Q: The target is a response regulator from Myxococcota, and the binder is a nanobody. Both are numbered sequentially along the chains shown.
Target: MRILVVEDQDSIRKMIEALVQARGYSVTAVANGAKAIDVATTDPPKLVLLDLMLPGQYDGFEVCRRLRADPTTRSIPVIIISALDDPDSRAKATDAGANAYYTKPFSPIALLKEIERQVGAG
Starting binder: QVQLVESGGGLVQAGGSLRLSCAASGSSSRFIVAGWYRQAPGKQRELVAAITNEGDTMYADSVKGRFTLSRDNAKNTVYLQMNSLKPEDTAVYYCNVIDLTEYWGQGTQVTVSS

Modelled complex:
């Protein structure tokens, strides 16, 4: 099973990779929104971990909206992991179709439990 | 089975330092991610710091610059160096290890007096 991680900060990306690999998931990691959309469409992951603040053309809100618009990716669970903590950002993520929202720094245990819940592993 | 042994808690004056240790024993300990959480009375347990087996760290904003998490892979031990302690750091501190499953220590009390 493959998880797509969309995160441009190295230390956070490596923490997420370690967590999900410890539970037997394979990981594809990308650092920008355009690549995230391309990878998700070409090789649909089981779940997407998505930062809202991404460099380049598409921020995380737009990535999420585009995944929901495409039939091949529409049903893929999306967990937001972001430094943004305000109510407007949380509401905007929900409107874009996110399934869950975690602020940085996140609890490793809480994130793993949410991933497992979304994938249906328990 | 992994067993976690915590030590280093206690009473300390504000501005002081403590070093918490968490040693994993009882099996081959490839703790992929290890760290510390804390819980103050009436509050939810919160992350303090986490470290990967390769040394990548993540810290709660409230402790950045004051706490340092490190590991000794030969001893299967993680350390939390707590400097410039404040009364708001008073809590029970729990060691956590993530491998194929998760393990928790029993908790150690840290009390910071003014």
């Amino acid at each position: 099973m493959r998880i797509l991680v969309v995160e441009d900060q190295d230390s956070i990306r490596k923490m997420i990779e370690a967590l999900v690999q410890a539970r037997g998931y394979s990981v594809t990691a990308v650092a920008n929104g355009a690549k995230a959309i391309d990878v998700a469409t070409t090789d649909p992951p089981k779940l997407v971990l998505l930062d809202l603040m991404l460099p380049g053309q598409y921020d995380g809100f737009e990535v999420c909206r585009r995944l929901r618009a495409d039939p091949t990716t529409r049903s893929i669970p999306v967990i937001i992991i972001s430094a943004l903590d305000d109510p407007d950002s949380r509401a905007k993520a929900t409107d874009a179709g996110a399934n869950a929202y975690y602020t940085k720094p996140f609890s490793p245990i809480a994130l793993l439990k949410e991933i497992e819940r979304q994938v249906g592993a328990g | 089975q992994v067993q976690l042994v915590e030590s280093g808690g206690g009473l300390v004056q504000a501005g002081g330092s403590l070093r918490l240790s968490c040693a994993a024993s009882g099996s081959s300990s490839r703790f992929i991610v290890a760290g510390w959480y804390r819980q103050a009375p009436g509050k939810q347990r919160e992350l303090v710091a986490a470290i990967t087996n390769e040394g990548d760290t993540m810290y709660a904003d409230s402790v950045k610059g004051r706490f340092t998490l490190s590991r000794d892979n030969a001893k299967n031990t993680v350390y939390l160096q707590m400097n410039s302690l404040k009364p708001e750091d008073t809590a029970v501190y729990y060691c956590n290890v993530i491998d194929l499953t998760e393990y928790w220590g029993q908790g150690t009390q840290v009390t910071v007096s003014s």
The structures and binding effects discussed here are all computed estimates, and only experiments could confirm them. The first design is I32→N. Binder I32, in CDR1, packs against A18 and A22 on a target helix. If we swap in asparagine, does the binder hold onto the target any differently?

A: Yes, it is predicted to hold on better, so N32 is carried forward. N32 keeps A22 but gives up A18, while the backbone of binder D99 gains a hydrogen bond to target R23. A plausible inference is that this spot accepts a polar side chain and does not need a greasy one.

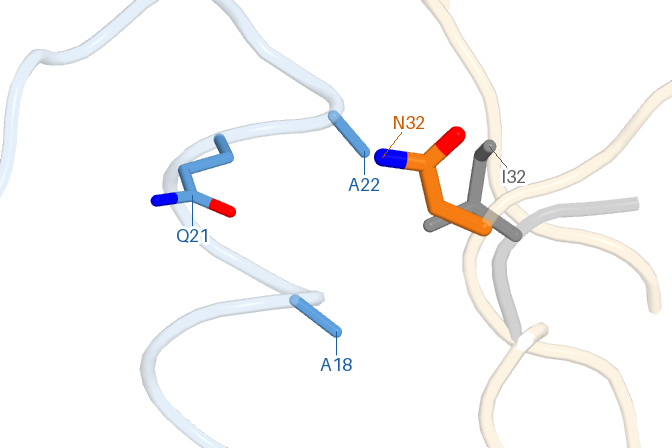
Close-up of I32→N, with the old side chain in gray, the new one in orange and target residues A18, Q21 and A22 in blue. Only one of the repeated predictions is pictured each time, with dashes for its possible hydrogen bonds; only those that persist from model to model count as bonds in the text.

Q: Next is A50→E/N96→L on the current lead. Binder A50, in CDR2, packs on target M15, and binder N96, in CDR3, packs on target I109. Should we expect the binder to improve?

A: No, expect a steep decline; the lead stays as it was. Neither new side chain settles into a reliable modelled position. Glutamate brings charge and bulk to a place where a small alanine met greasy M15, so it is the likelier culprit, but the pair was not tested apart.

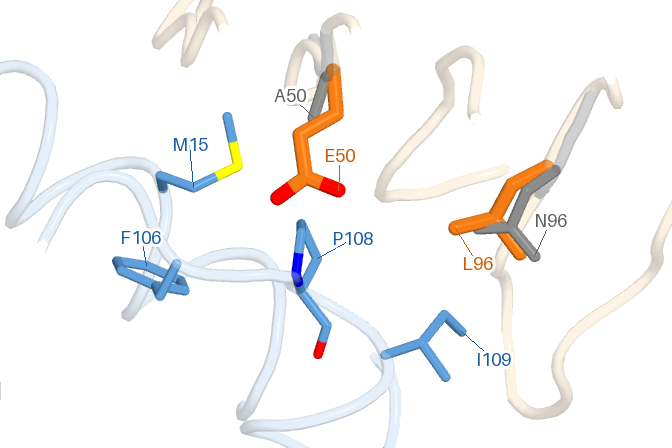
Close-up of A50→E/N96→L laid onto the earlier design's pose, with target residues M15, F106, P108 and I109.

Q: Consider D99→W. Binder D99, in CDR3, hydrogen-bonds to target R23 through its backbone. Does the replacement hurt or help binding?

A: It hurts, by prediction, and is dropped. The backbone bond to R23 survives, and binder V33 even gains contact with target P108, so the listed contacts do not explain the loss. The bulk of tryptophan is a reasonable suspect.

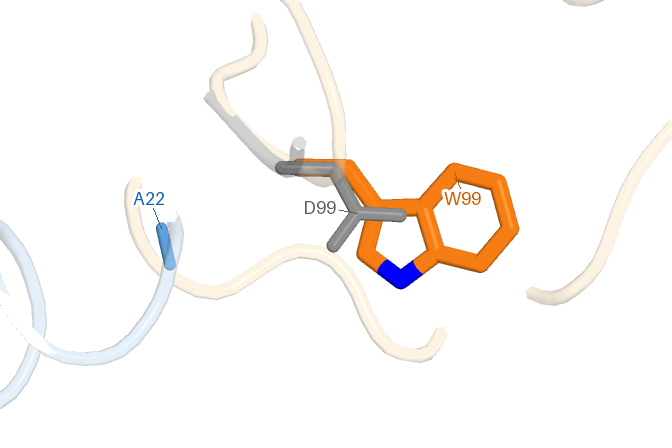
Close-up of D99→W, with target residue A22.

Q: Take T101→G/E102→R, both in CDR3. Binder T101 only grazes target R23, while binder E102 packs on target I109. Would you keep this design or drop it?

A: Drop it; predicted binding suffers badly. No dependable placement emerges for either new residue. Arginine swaps a negative charge for a positive one close to the target's own positive R23 and K113, so repulsion is a likely factor, though the loss of T101 may contribute too.

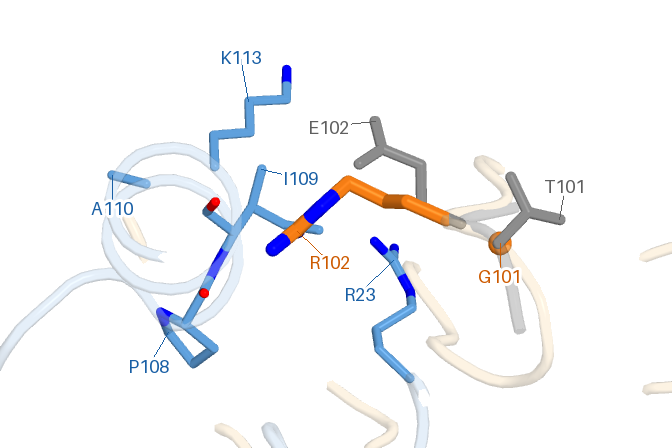
Close-up of T101→G/E102→R laid onto the earlier design's pose, with target residues R23, P108, I109, A110 and K113.

Q: Now T52→L. Binder T52, in CDR2, packs on target M15 and A18. Does leucine weaken or strengthen the grip?

A: It weakens it greatly, according to the model, and T52 stays. The leucine has no trustworthy modelled position. Since M15 and A18 are themselves greasy, greasiness alone is an unlikely problem; the larger side chain may simply not fit where threonine did.

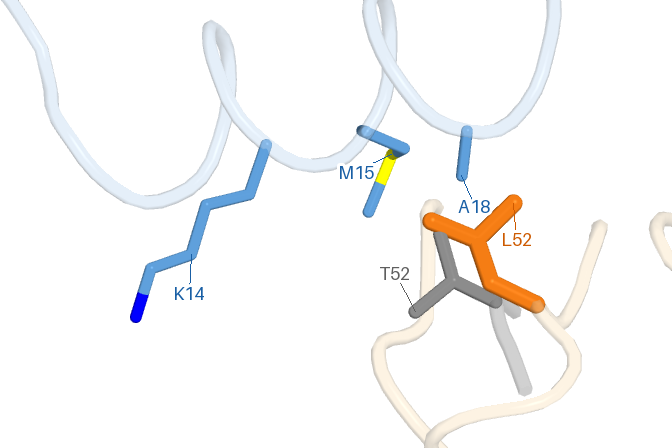
Close-up of T52→L, with target residues K14, M15 and A18.

Q: What is your verdict on T57→D: a help, a hindrance, or neither? Binder T57, also in CDR2, makes only slight contact with target S11 and M15.

A: Neither, by prediction, so the current lead is unchanged. D57 still brushes M15 but no longer reaches S11. With so little contact at stake, even a new negative charge appears to matter little here.

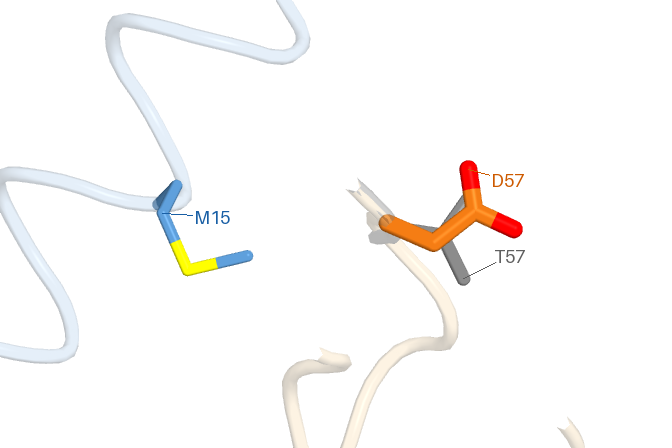
Close-up of T57→D, with target residue M15.

Q: Let's pair N32→V with D99→N. Binder N32 packs on target A22, and the backbone of binder D99 bonds to target R23. Does the binder hold on any differently?

A: Yes, it is expected to lose hold, so both original residues remain. V32 touches A18 as well as A22, but N99 has only slight contact with A22 and R23, without the backbone bond. Extra greasy contact at position 32 evidently does not make up for the whole change, and this design cannot say which replacement costs more.

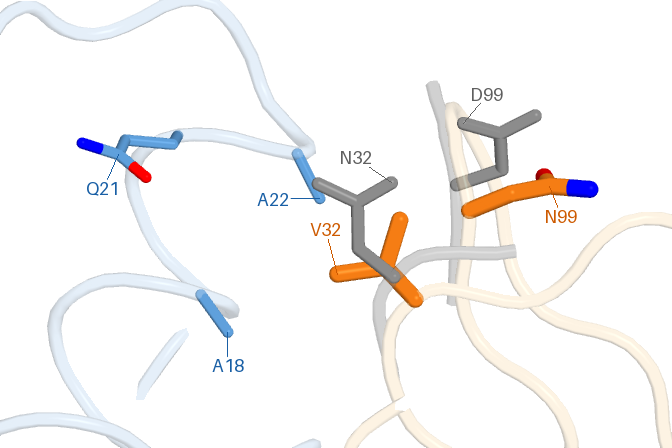
Close-up of N32→V/D99→N, with target residues A18, Q21 and A22.

Q: Next, E54→D/D56→F in CDR2. Binder E54 has no steady contact with the target, and binder D56 packs on target K14. Should we expect improvement?

A: Yes, improvement is predicted, and both replacements join N32 in the current lead. F56 covers S11 as well as K14, while D54 still has no steady contact. The broader aromatic surface is the likelier source of the gain, but the two changes were made together.

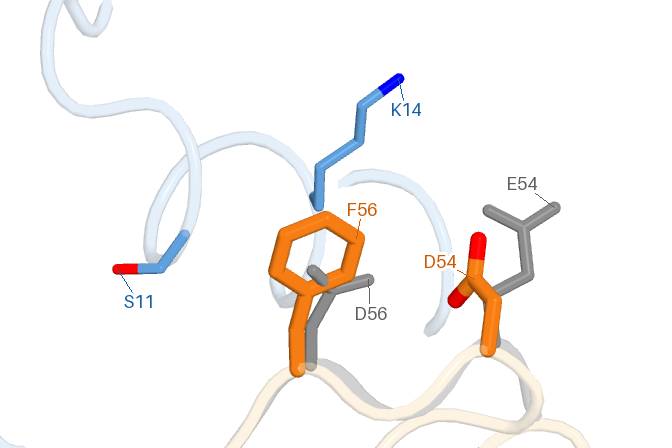
Close-up of E54→D/D56→F, with target residues S11 and K14.

Q: What about I51→L? Binder I51, in CDR2, lightly touches target M15. Does it hurt or help?

A: It hurts, in the predictions, and I51 is retained. L51 makes the same light contact with M15, so the interface offers no explanation. Leucine is just as greasy but differently shaped, which hints that isoleucine's shape matters, perhaps within the binder itself.

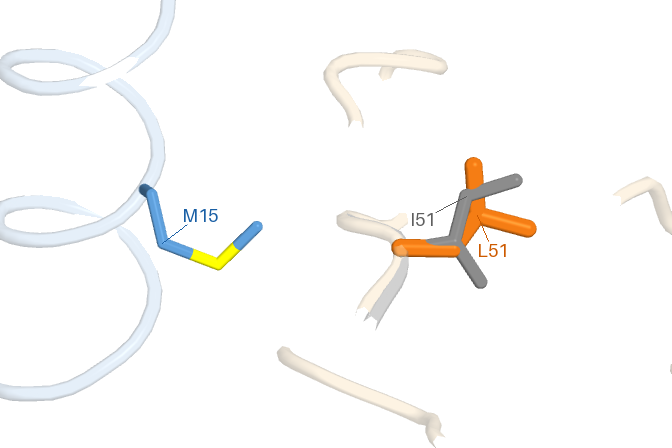
Close-up of I51→L, with target residue M15.

Q: And I51→E, at the same position with the same light contact to target M15: keep or drop?

A: Drop it; binding is predicted to suffer. E51 still only grazes M15. Elsewhere, binder E102 gains a salt bridge with target K113, but binder I98 loses target L112. A charged side chain probably suits this spot poorly, and the new salt bridge does not compensate.

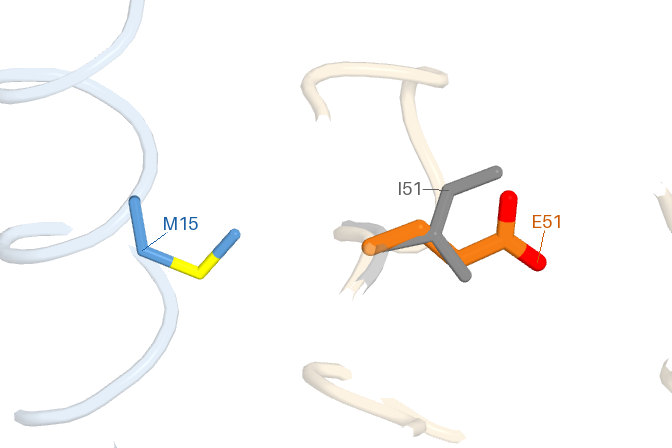
Close-up of I51→E, with target residue M15.

Q: Now N32→V/F56→D, with D54 left in place. Binder N32 packs on target A22, and binder F56 on target S11 and K14. Does this weaken or strengthen the grip?

A: It weakens it severely, as modelled, so N32 and F56 stay. V32 reaches A18 and A22, but D56 keeps only K14. Binder V33 and T52 both lose A18, and binder I98 loses P108. Giving up the aromatic surface is a likely part of the cost, though the share due to valine is unresolved.

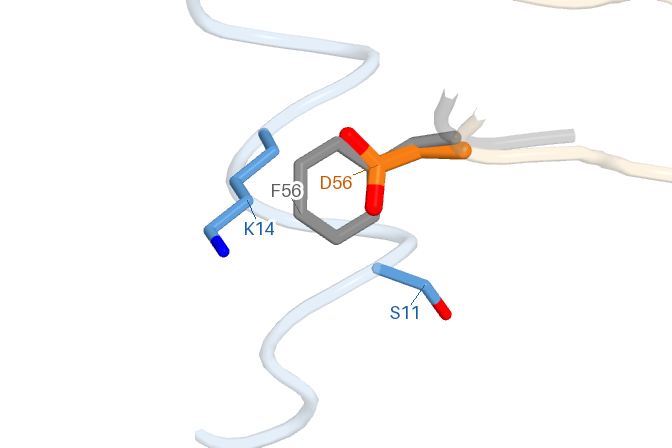
Close-up of F56→D from the N32→V/F56→D design, with target residues S11 and K14.

Q: D99→W can also be tried on this newer lead, where binder D99 makes just slight contact with target A22 and R23. A help, a hindrance, or neither?

A: A serious hindrance, by prediction; D99 remains. This time the tryptophan finds no reliable position at all. Its size is again the simplest suspect.

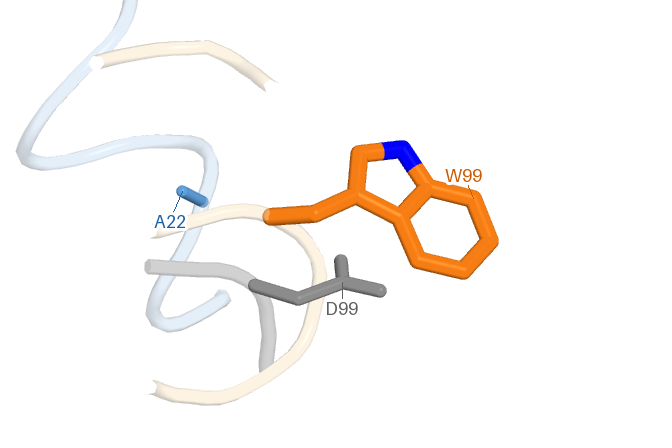
Close-up of D99→W in the newer lead, with target residue A22.

Q: If I51→G removes the side chain that grazes target M15, does the binder hold on any differently?

A: Yes, it is predicted to lose hold, and I51 stays. G51 still lies near M15, but binder V33 and A50 both lose their packing on M15, with A50 touching P108 instead. Isoleucine's bulk may help keep its neighbours in place.

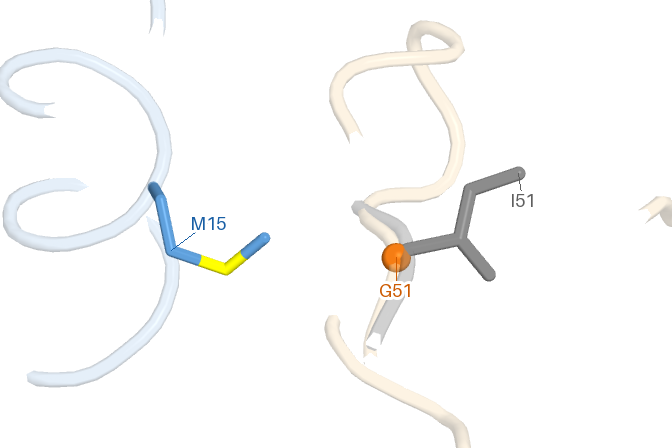
Close-up of I51→G, with target residue M15.

Q: With D99→E, the acid that lightly touches target A22 and R23 becomes one carbon longer. Should we expect the binder to improve?

A: No, expect no meaningful change, so the lead stands. The backbone of E99 does bond to R23, yet predicted binding stays level. The negative charge is kept, and that bond alone seems not to decide the result.

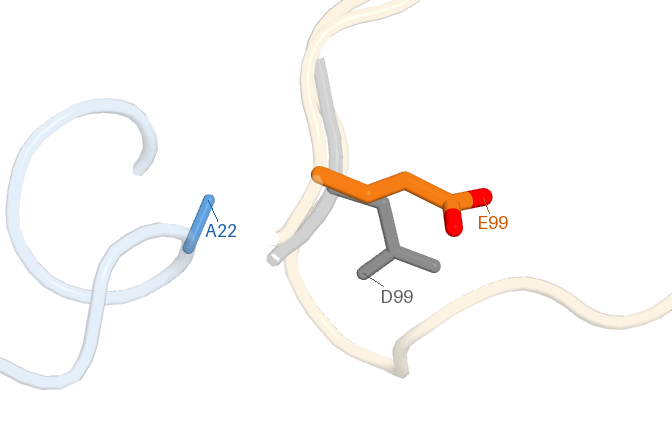
Close-up of D99→E, with target residue A22.

Q: D99→N, now on its own, removes the charge from the residue beside target A22 and R23. Does it hurt or help?

A: Neither, by prediction; D99 stays. N99 keeps the same slight contacts, while binder I98 loses P108. The negative charge at 99 therefore seems to count for little. That casts more suspicion on N32→V in the earlier pairing, although the lead was different then.

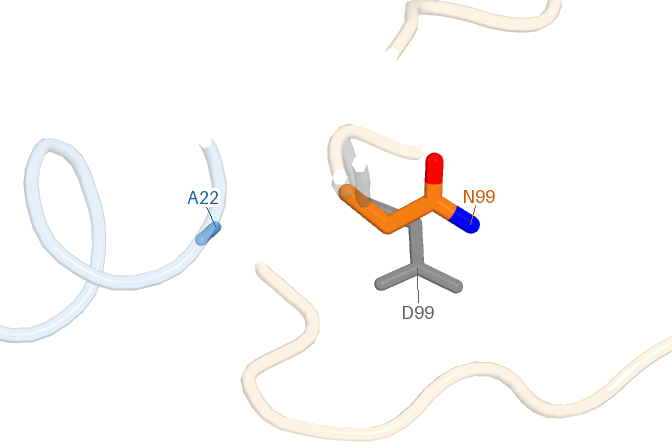
Close-up of D99→N, with target residue A22.

Q: What of D99→G, which removes the side chain touching target A22 and R23 altogether? Keep or drop?

A: Keep it; binding is predicted to improve, and G99 enters the lead. Its backbone bonds to R23. The side chain of binder N32 now hydrogen-bonds to the backbone of A18, and binder V33 and A50 both gain P108. In exchange, binder N96 loses I109 and I98 loses L112. Glycine's small size and flexibility may let the loop settle differently.

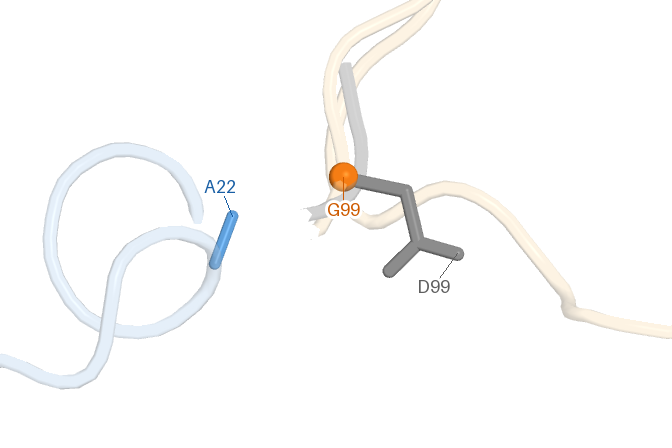
Close-up of D99→G, with target residue A22.

Q: Which design stands as the overall best, and how does it compare with the start?

A: It is the one carrying I32→N, E54→D, D56→F and D99→G, predicted to bind far better than the starting binder.
Final binder: QVQLVESGGGLVQAGGSLRLSCAASGSSSRFNVAGWYRQAPGKQRELVAAITNDGFTMYADSVKGRFTLSRDNAKNTVYLQMNSLKPEDTAVYYCNVIGLTEYWGQGTQVTVSS

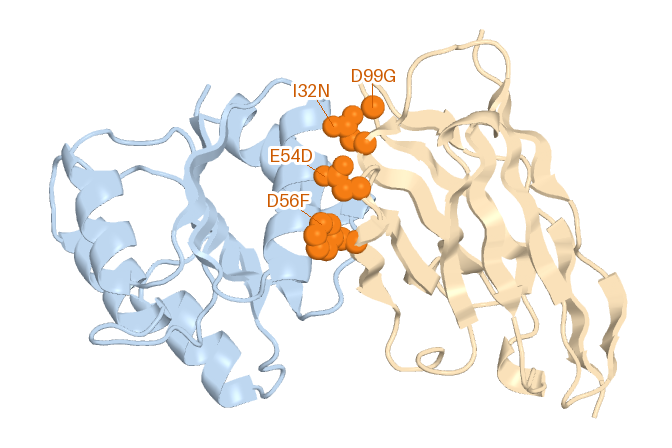
The whole final complex, with the target in pale blue, the binder in pale orange and the side chains that differ from the start as orange spheres.

Q: So what does this target want from a binder?

A: The predictions favor a mostly greasy centre with polar and charged contacts around it. In the final model, binder V33, A50, T52 and M58 gather around target M15, with V33, A50 and M58 also meeting P108. Binder L47 packs on S107 and P108, I98 reaches L19, P108 and I109, and Y37 and W104 also pack on I109, with Y37 hydrogen-bonding to S107. Of these, only A50 and T52 were varied.

At 52, keep threonine; leucine is predicted to be very costly. At 50, a small side chain looks safest, though glutamate was tried only alongside N96→L. Keep isoleucine at 51, where leucine, glutamate and glycine all fare worse despite its slight contact with the target.

At 32, asparagine is favored over isoleucine; valine did poorly, but only in company. At 56, an aromatic side chain over S11 and K14 looks useful, with the caveat that it arrived with E54→D. Position 57 tolerates aspartate.

At 99, favor glycine and avoid tryptophan; aspartate, glutamate and asparagine are roughly interchangeable. At 102, an acid suits the positive R23 and K113, and arginine is best avoided, though it was tested only together with T101→G.